Mutating a minibinder against an AsnC family regulator

The target is a bacterial transcriptional regulator of the AsnC family.

Target sequence: MITAIVFVKADVARIPEVAQQIAALDGVSEVYSVTGTIDLIVMVRVRDTDAVAGVIADHLNKVPGVTETETHIAFRTFSSHDLDAAFSLGL

Starting binder: MRREKYRRLRERFVRDREYYVERIYRLLKREFPDVSDEEIRAMAGDLYELNSVLLEYFSKGNDPIYEAFLASDEPVARAAVLFIEALQ

Folding the sequences together gives this model.
């Protein structure tokens, strides 16, 4: 499994509908409505990079009201316990 | 106030890319010693790029983004924020 994090800008008048449609897509695990320079944060959890491209290019980018996306990929799902310990103490 | 701390950190973080990628690499390698060096290096690069974007947003006072990443069930999202806080 890999995680991708997508920053989304959307038509301000459509953000609730955009968020609902994105949340219904296969591979989308979380959608956060935020304020500021972007509108939504989308967490994508899928098996491989081809699946990430499929969710974004074939589905997310085609949701009416989505104007821009910026994608960041992580190769591996980390345990929150192990990762919290490493970064809290690793300084 | 918090914006100023993040702005200064962002300047160093972007300027000294190799230093910060190496710090992330070392933390990940310590936590995941059985994962190959090549995979850890790739993960460190990806996490650095995510942190660069987050620091840009945090320097502009985007608290909802900070809160969303801390609340996420995705460990990489929380790790990105925790690493940034650990650099303070």

All structures and binding changes here are computed, not measured, and reflect how a model rates each variant's interface.

What do E39R, L47I, S72T and R78G do to the starting binder? E39 forms a salt bridge with target R76, L47 rests against target F87, S72 hydrogen-bonds to target E30, and R78 grazes target S80 and D84. The variant ranks far lower, with no reliable pose. Charge repulsion from target R76 may contribute.

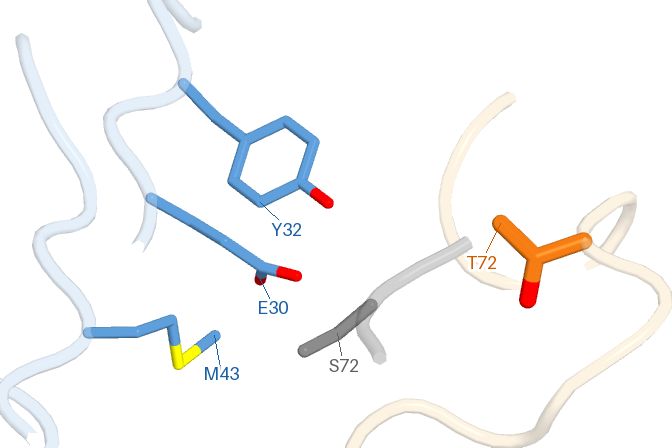
S72T overlaid on the earlier pose near target E30 and Y32, with the old side chain gray, the new orange and target residues blue. Here and below, any dashes link polar atoms that lie close in one sampled model; the description keeps to bonds found in a majority of the models.

How about L47M, L50E, A77F and A79E? L47 touches target F87, L50 meets target H72, A77 brushes target I5 and M43, and A79 contacts target L83 and F87. These mutations are predicted to be very harmful, leaving the pose uncertain. Burying glutamates against largely nonpolar surfaces is probably costly.

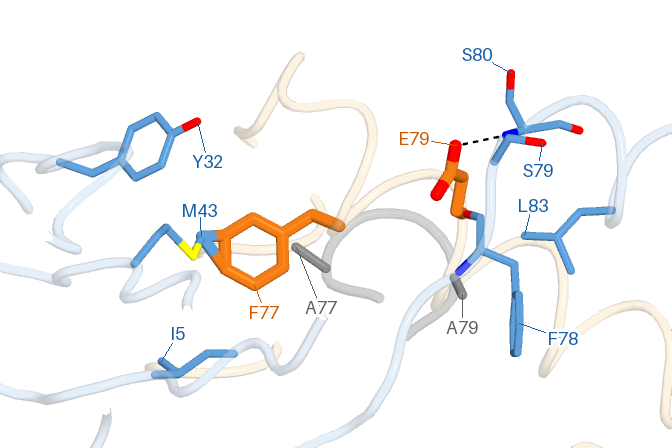
A79E and A77F near target I5, M43 and L83.

What follows from L27F, E39D, L54W and L87Y? L27 lies against target F87 and G90, E39 pairs with target R76, and L54 and L87 skim target F7 and L91, respectively. The modelled interaction gets much weaker, and no dependable pose emerges. The larger rings may not fit.

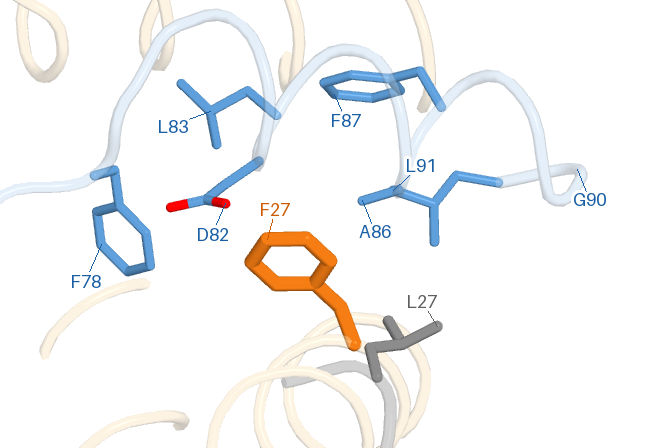
L27F near target A86, F87 and G90.

Now what of L27M, E31D, Y57L and R78Q? L27 contacts target F87 and G90, E31 target A86, and Y57 target F7, T37 and I38, while R78 only grazes the target. This variant ranks lower. The binder shifts, L57 meets target V34 instead, and binder L28 and L47 leave target F87. Losing the broad tyrosine ring may unsettle the fit.

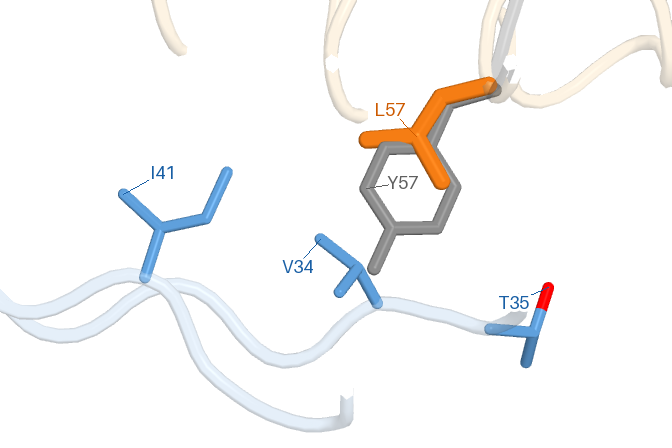
Y57L near target V34, T35 and I41, with the old binder overlaid on the new pose.

How do R30I, P64G, E74R and A79V fare? R30 hydrogen-bonds to the backbone of target A86, P64 touches target V34, and A79 meets target L83 and F87. E74 hydrogen-bonds to target T3 and S29 and pairs with target R45. The set is computed to be strongly unfavorable, without a trustworthy pose. An arginine facing target R45 is a plausible cause.

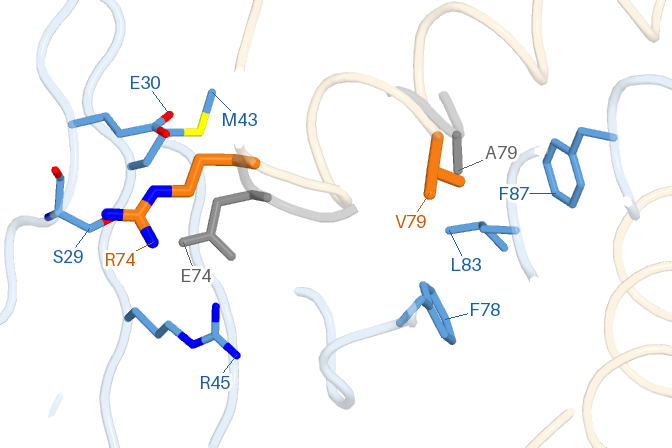
E74R and A79V overlaid near target R45, L83 and F87.

What happens with M43V, V53T, I65V and A86K? Binder M43 touches target F75 and F78, V53 target F7 and H72, I65 target V34, I38 and I41, and A86 target L91. The mutations are predicted to strengthen binding, giving a new best design so far. T53 keeps valine's contacts and adds hydrogen bonds to target E70 and H72, so its hydroxyl may suit this partly polar patch. V43 holds its contacts, V65 gives up target V34, and K86 grazes target G90.

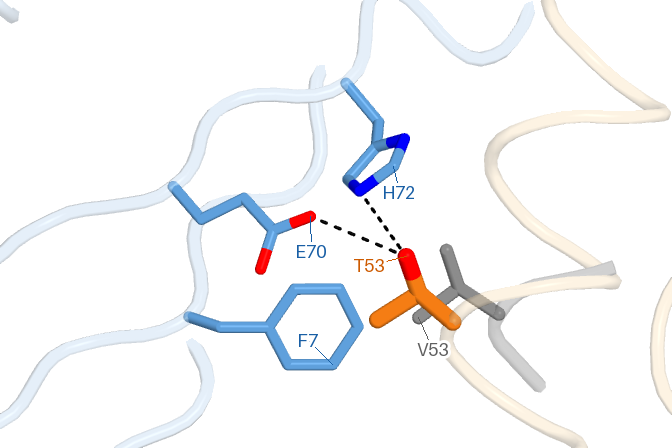
V53T beside target F7, E70 and H72.

On that design, what do L28I, E31K and D34E change? L28, E31 and D34 only brush target L91, A86 and H81, respectively. The variant is predicted to be harmless but no better, and is not kept. I28 settles against target F78 and L91, and E34 hydrogen-bonds to target H81, yet these contacts bring no evident gain.

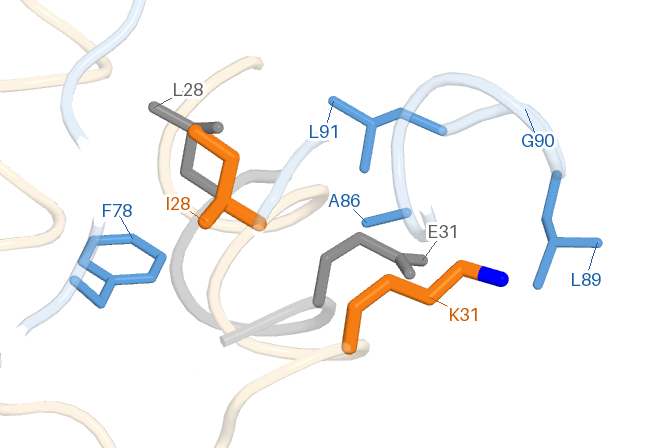
L28I and E31K near target F78, G90 and L91.

What if D34E comes with L50K, A71F and S72F? D34 grazes target H81, L50 now nestles against target I5, F7 and H72, A71 skims target Y32, and S72 bonds to target E30. Predicted binding weakens sharply, and the pose is unresolved. D34E was tolerated before, so suspicion falls on the others, including a charged lysine in a greasy site.

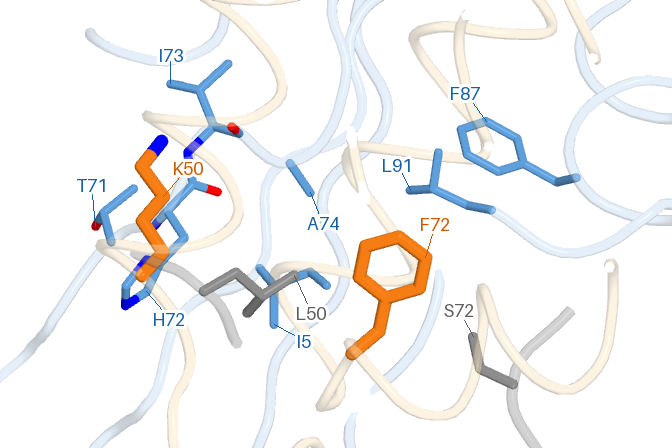
L50K and S72F overlaid near target I5, H72 and A74.

What comes of N62D and P64G? N62, in a binder loop, hydrogen-bonds to target T37, and P64 rests on target V34. The pair is predicted to be helpful and is carried forward. D62 bonds to both the side chain and backbone of target T37 and touches target G36, while G64 hardly reaches target V34. Carboxylates accept backbone hydrogen bonds well, and glycine may let the loop settle.

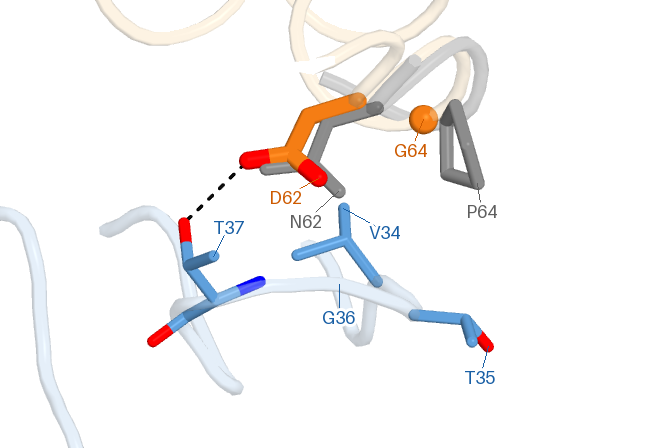
N62D and P64G beside target V34, G36 and T37.

Where do L27M, D62Q, F69K and F83M lead? L27 and F83 touch target L91, D62 holds target T37, and F69 covers target I5, F7 and I41. The variant ranks far below the best design so far and has no credible pose. Lysine is probably a poor match for the hydrophobic strand surface under binder F69.

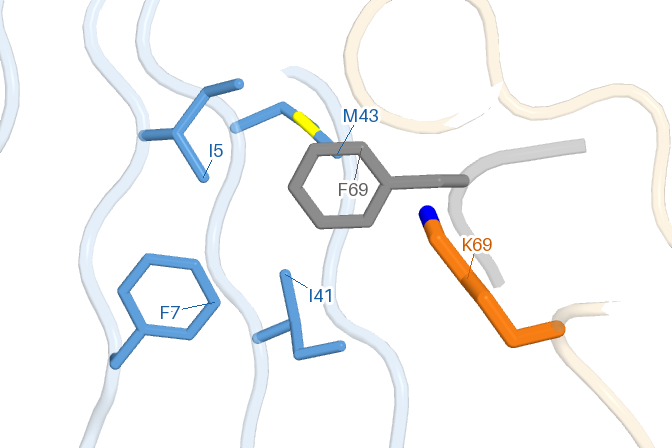
F69K overlaid near target I5, F7 and I41.

What is the effect of V65I and E74D? V65 contacts target I38 and I41, and E74 reaches target T3, S29, M43 and R45. The modelled interaction becomes much weaker. I65 keeps valine's partners, while D74 retains target T3 and R45 but loses target S29 and M43. Aspartate's shorter reach may matter, though the return to isoleucine could also contribute.

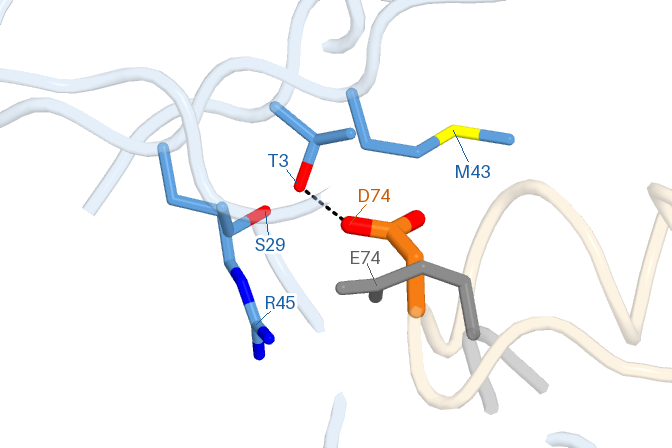
E74D near target T3, S29, M43 and R45.

How does the binder respond to E31R, Y66R and F83I? E31 grazes target A86 and L89, Y66 has no lasting target contact, and F83 touches target L91. This variant ranks higher and becomes the best design so far. R31 lies against target A86 and L89, perhaps helped by its length. I83 keeps target L91, and R66 stays clear. With contacts lost elsewhere, the gain is only partly explained.

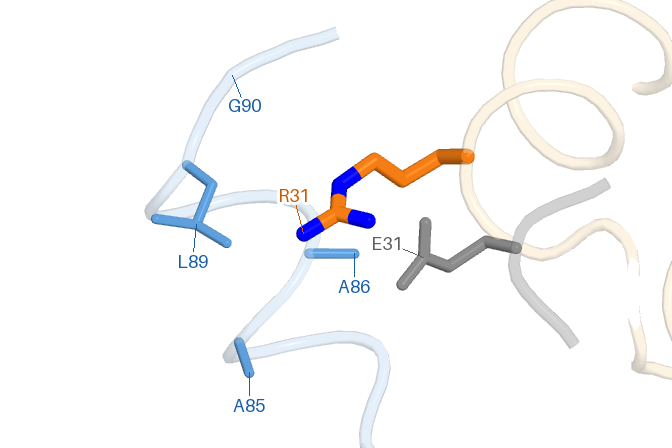
E31R beside target A85, A86 and L89.

What about L27A, V43M, D46Q and A71R? L27 now lacks a steady partner, V43 touches target F75 and F78, D46 meets target F75, and A71 skims target Y32. The combination is computed to be favorable and is kept. Q46 adds a hydrogen bond to the backbone of target I73, R71 rests on target Y32, A27 meets target F87, and the restored methionine touches target F78. Unlike aspartate, glutamine can donate hydrogen bonds, which may suit this strand.

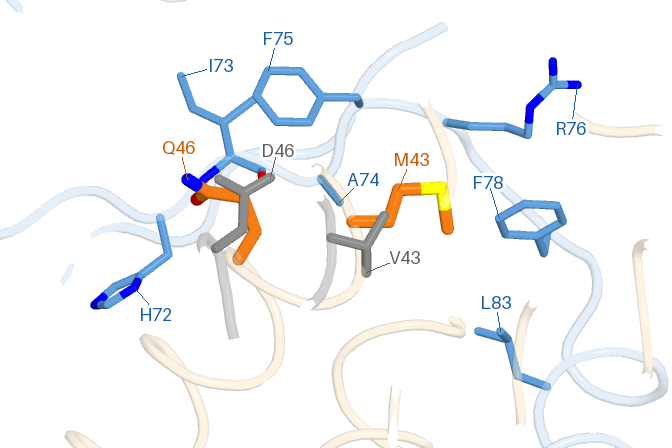
V43M and D46Q near target I73, F75 and F78.

What do L28I, V35D, V65F and F69M bring? L28 touches target F87, V35 target R76, V65 target I38 and I41, and F69 target I5, F7 and I41. They are predicted to weaken binding greatly. I28 keeps its contact, D35 pairs with target R76, and F65 reaches target F7, but M69 retains only target I41. Binder Q46 also loses its backbone bond. A ring at 65 apparently cannot stand in for one at 69.

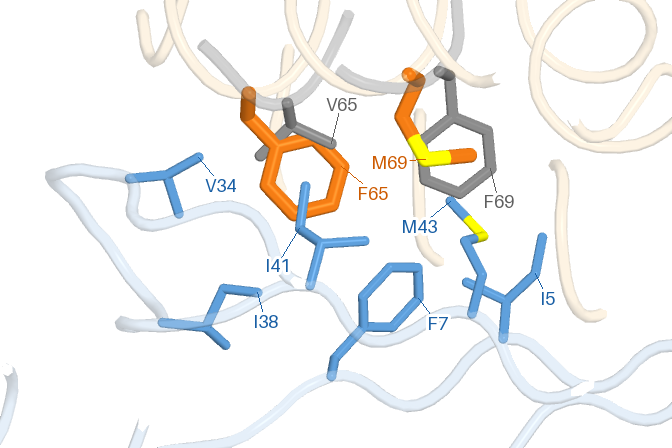
V65F and F69M near target I5, F7, I38 and I41.

How do L28M, L50S, I83Y and L87E compare? L28 and I83 contact target F87, L50 meets target I5, F7 and H72, and L87 touches target L91. The result is computed to be highly unfavorable, with no reliable pose. Serine and glutamate likely leave hydrophobic surfaces poorly covered.

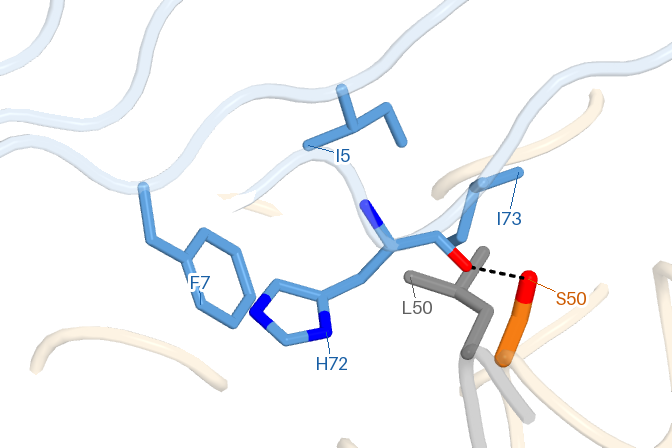
L50S near target I5, F7 and H72.

And F32I, L50R, A68V and S72Y? F32 lies against target F78 and D82, L50 against target I5, F7 and H72, and A68 and S72 against target Y32, with S72 also bonding to target E30. The variant ranks far lower, its pose undetermined. Every replacement of binder L50 has been polar or charged and accompanied a steep predicted drop, though always alongside other mutations.

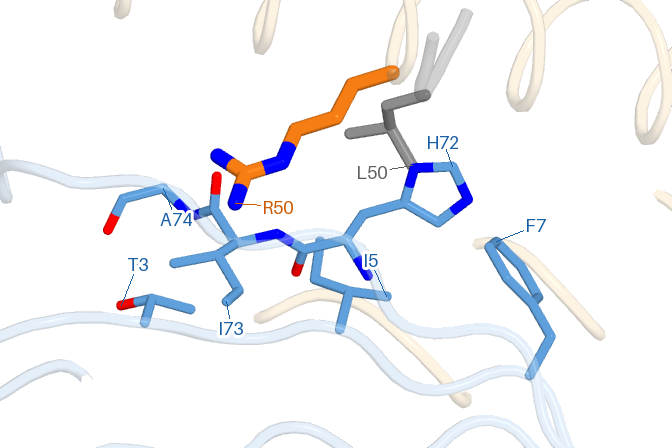
L50R overlaid near target I5, F7 and H72.

The best design overall carries L27A, E31R, D46Q, V53T, N62D, P64G, I65V, Y66R, A71R, F83I and A86K. It ranks far above the start, with a confidently predicted interface.

Final binder: MRREKYRRLRERFVRDREYYVERIYRALKRRFPDVSDEEIRAMAGQLYELNSTLLEYFSKGDDGVREAFLRSDEPVARAAVLIIEKLQ

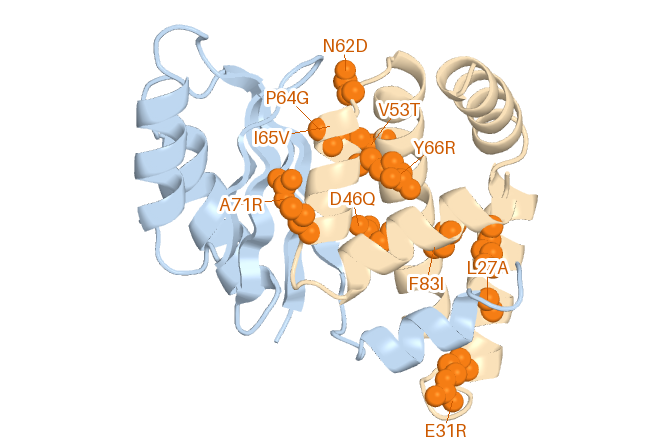
The final complex, with the target pale blue, the binder pale orange and changed side chains as orange spheres.

The predictions favor hydrophobic cover for the target's I5, F7, I38 and I41, supplied by binder L50, Y57, V65 and F69. They also favor nonpolar side chains around target F78 and F87, including binder L28, F32, M43, L47, A79 and I83.

Around these patches, the favored binder has specific polar partners: T53 for target E70 and H72, D62 for target T37, Q46 for the backbone of target I73, and a small S72 for target E30. Binder E39 and E74 pair with target R76 and R45, and binder R31 with target D82.

Because mutations came in groups, individual roles remain inferences. Still, the predictions argue against charges at binder positions 50, 69 and 79, bulky rings at 72, and reversing or shortening the glutamates at 39 and 74.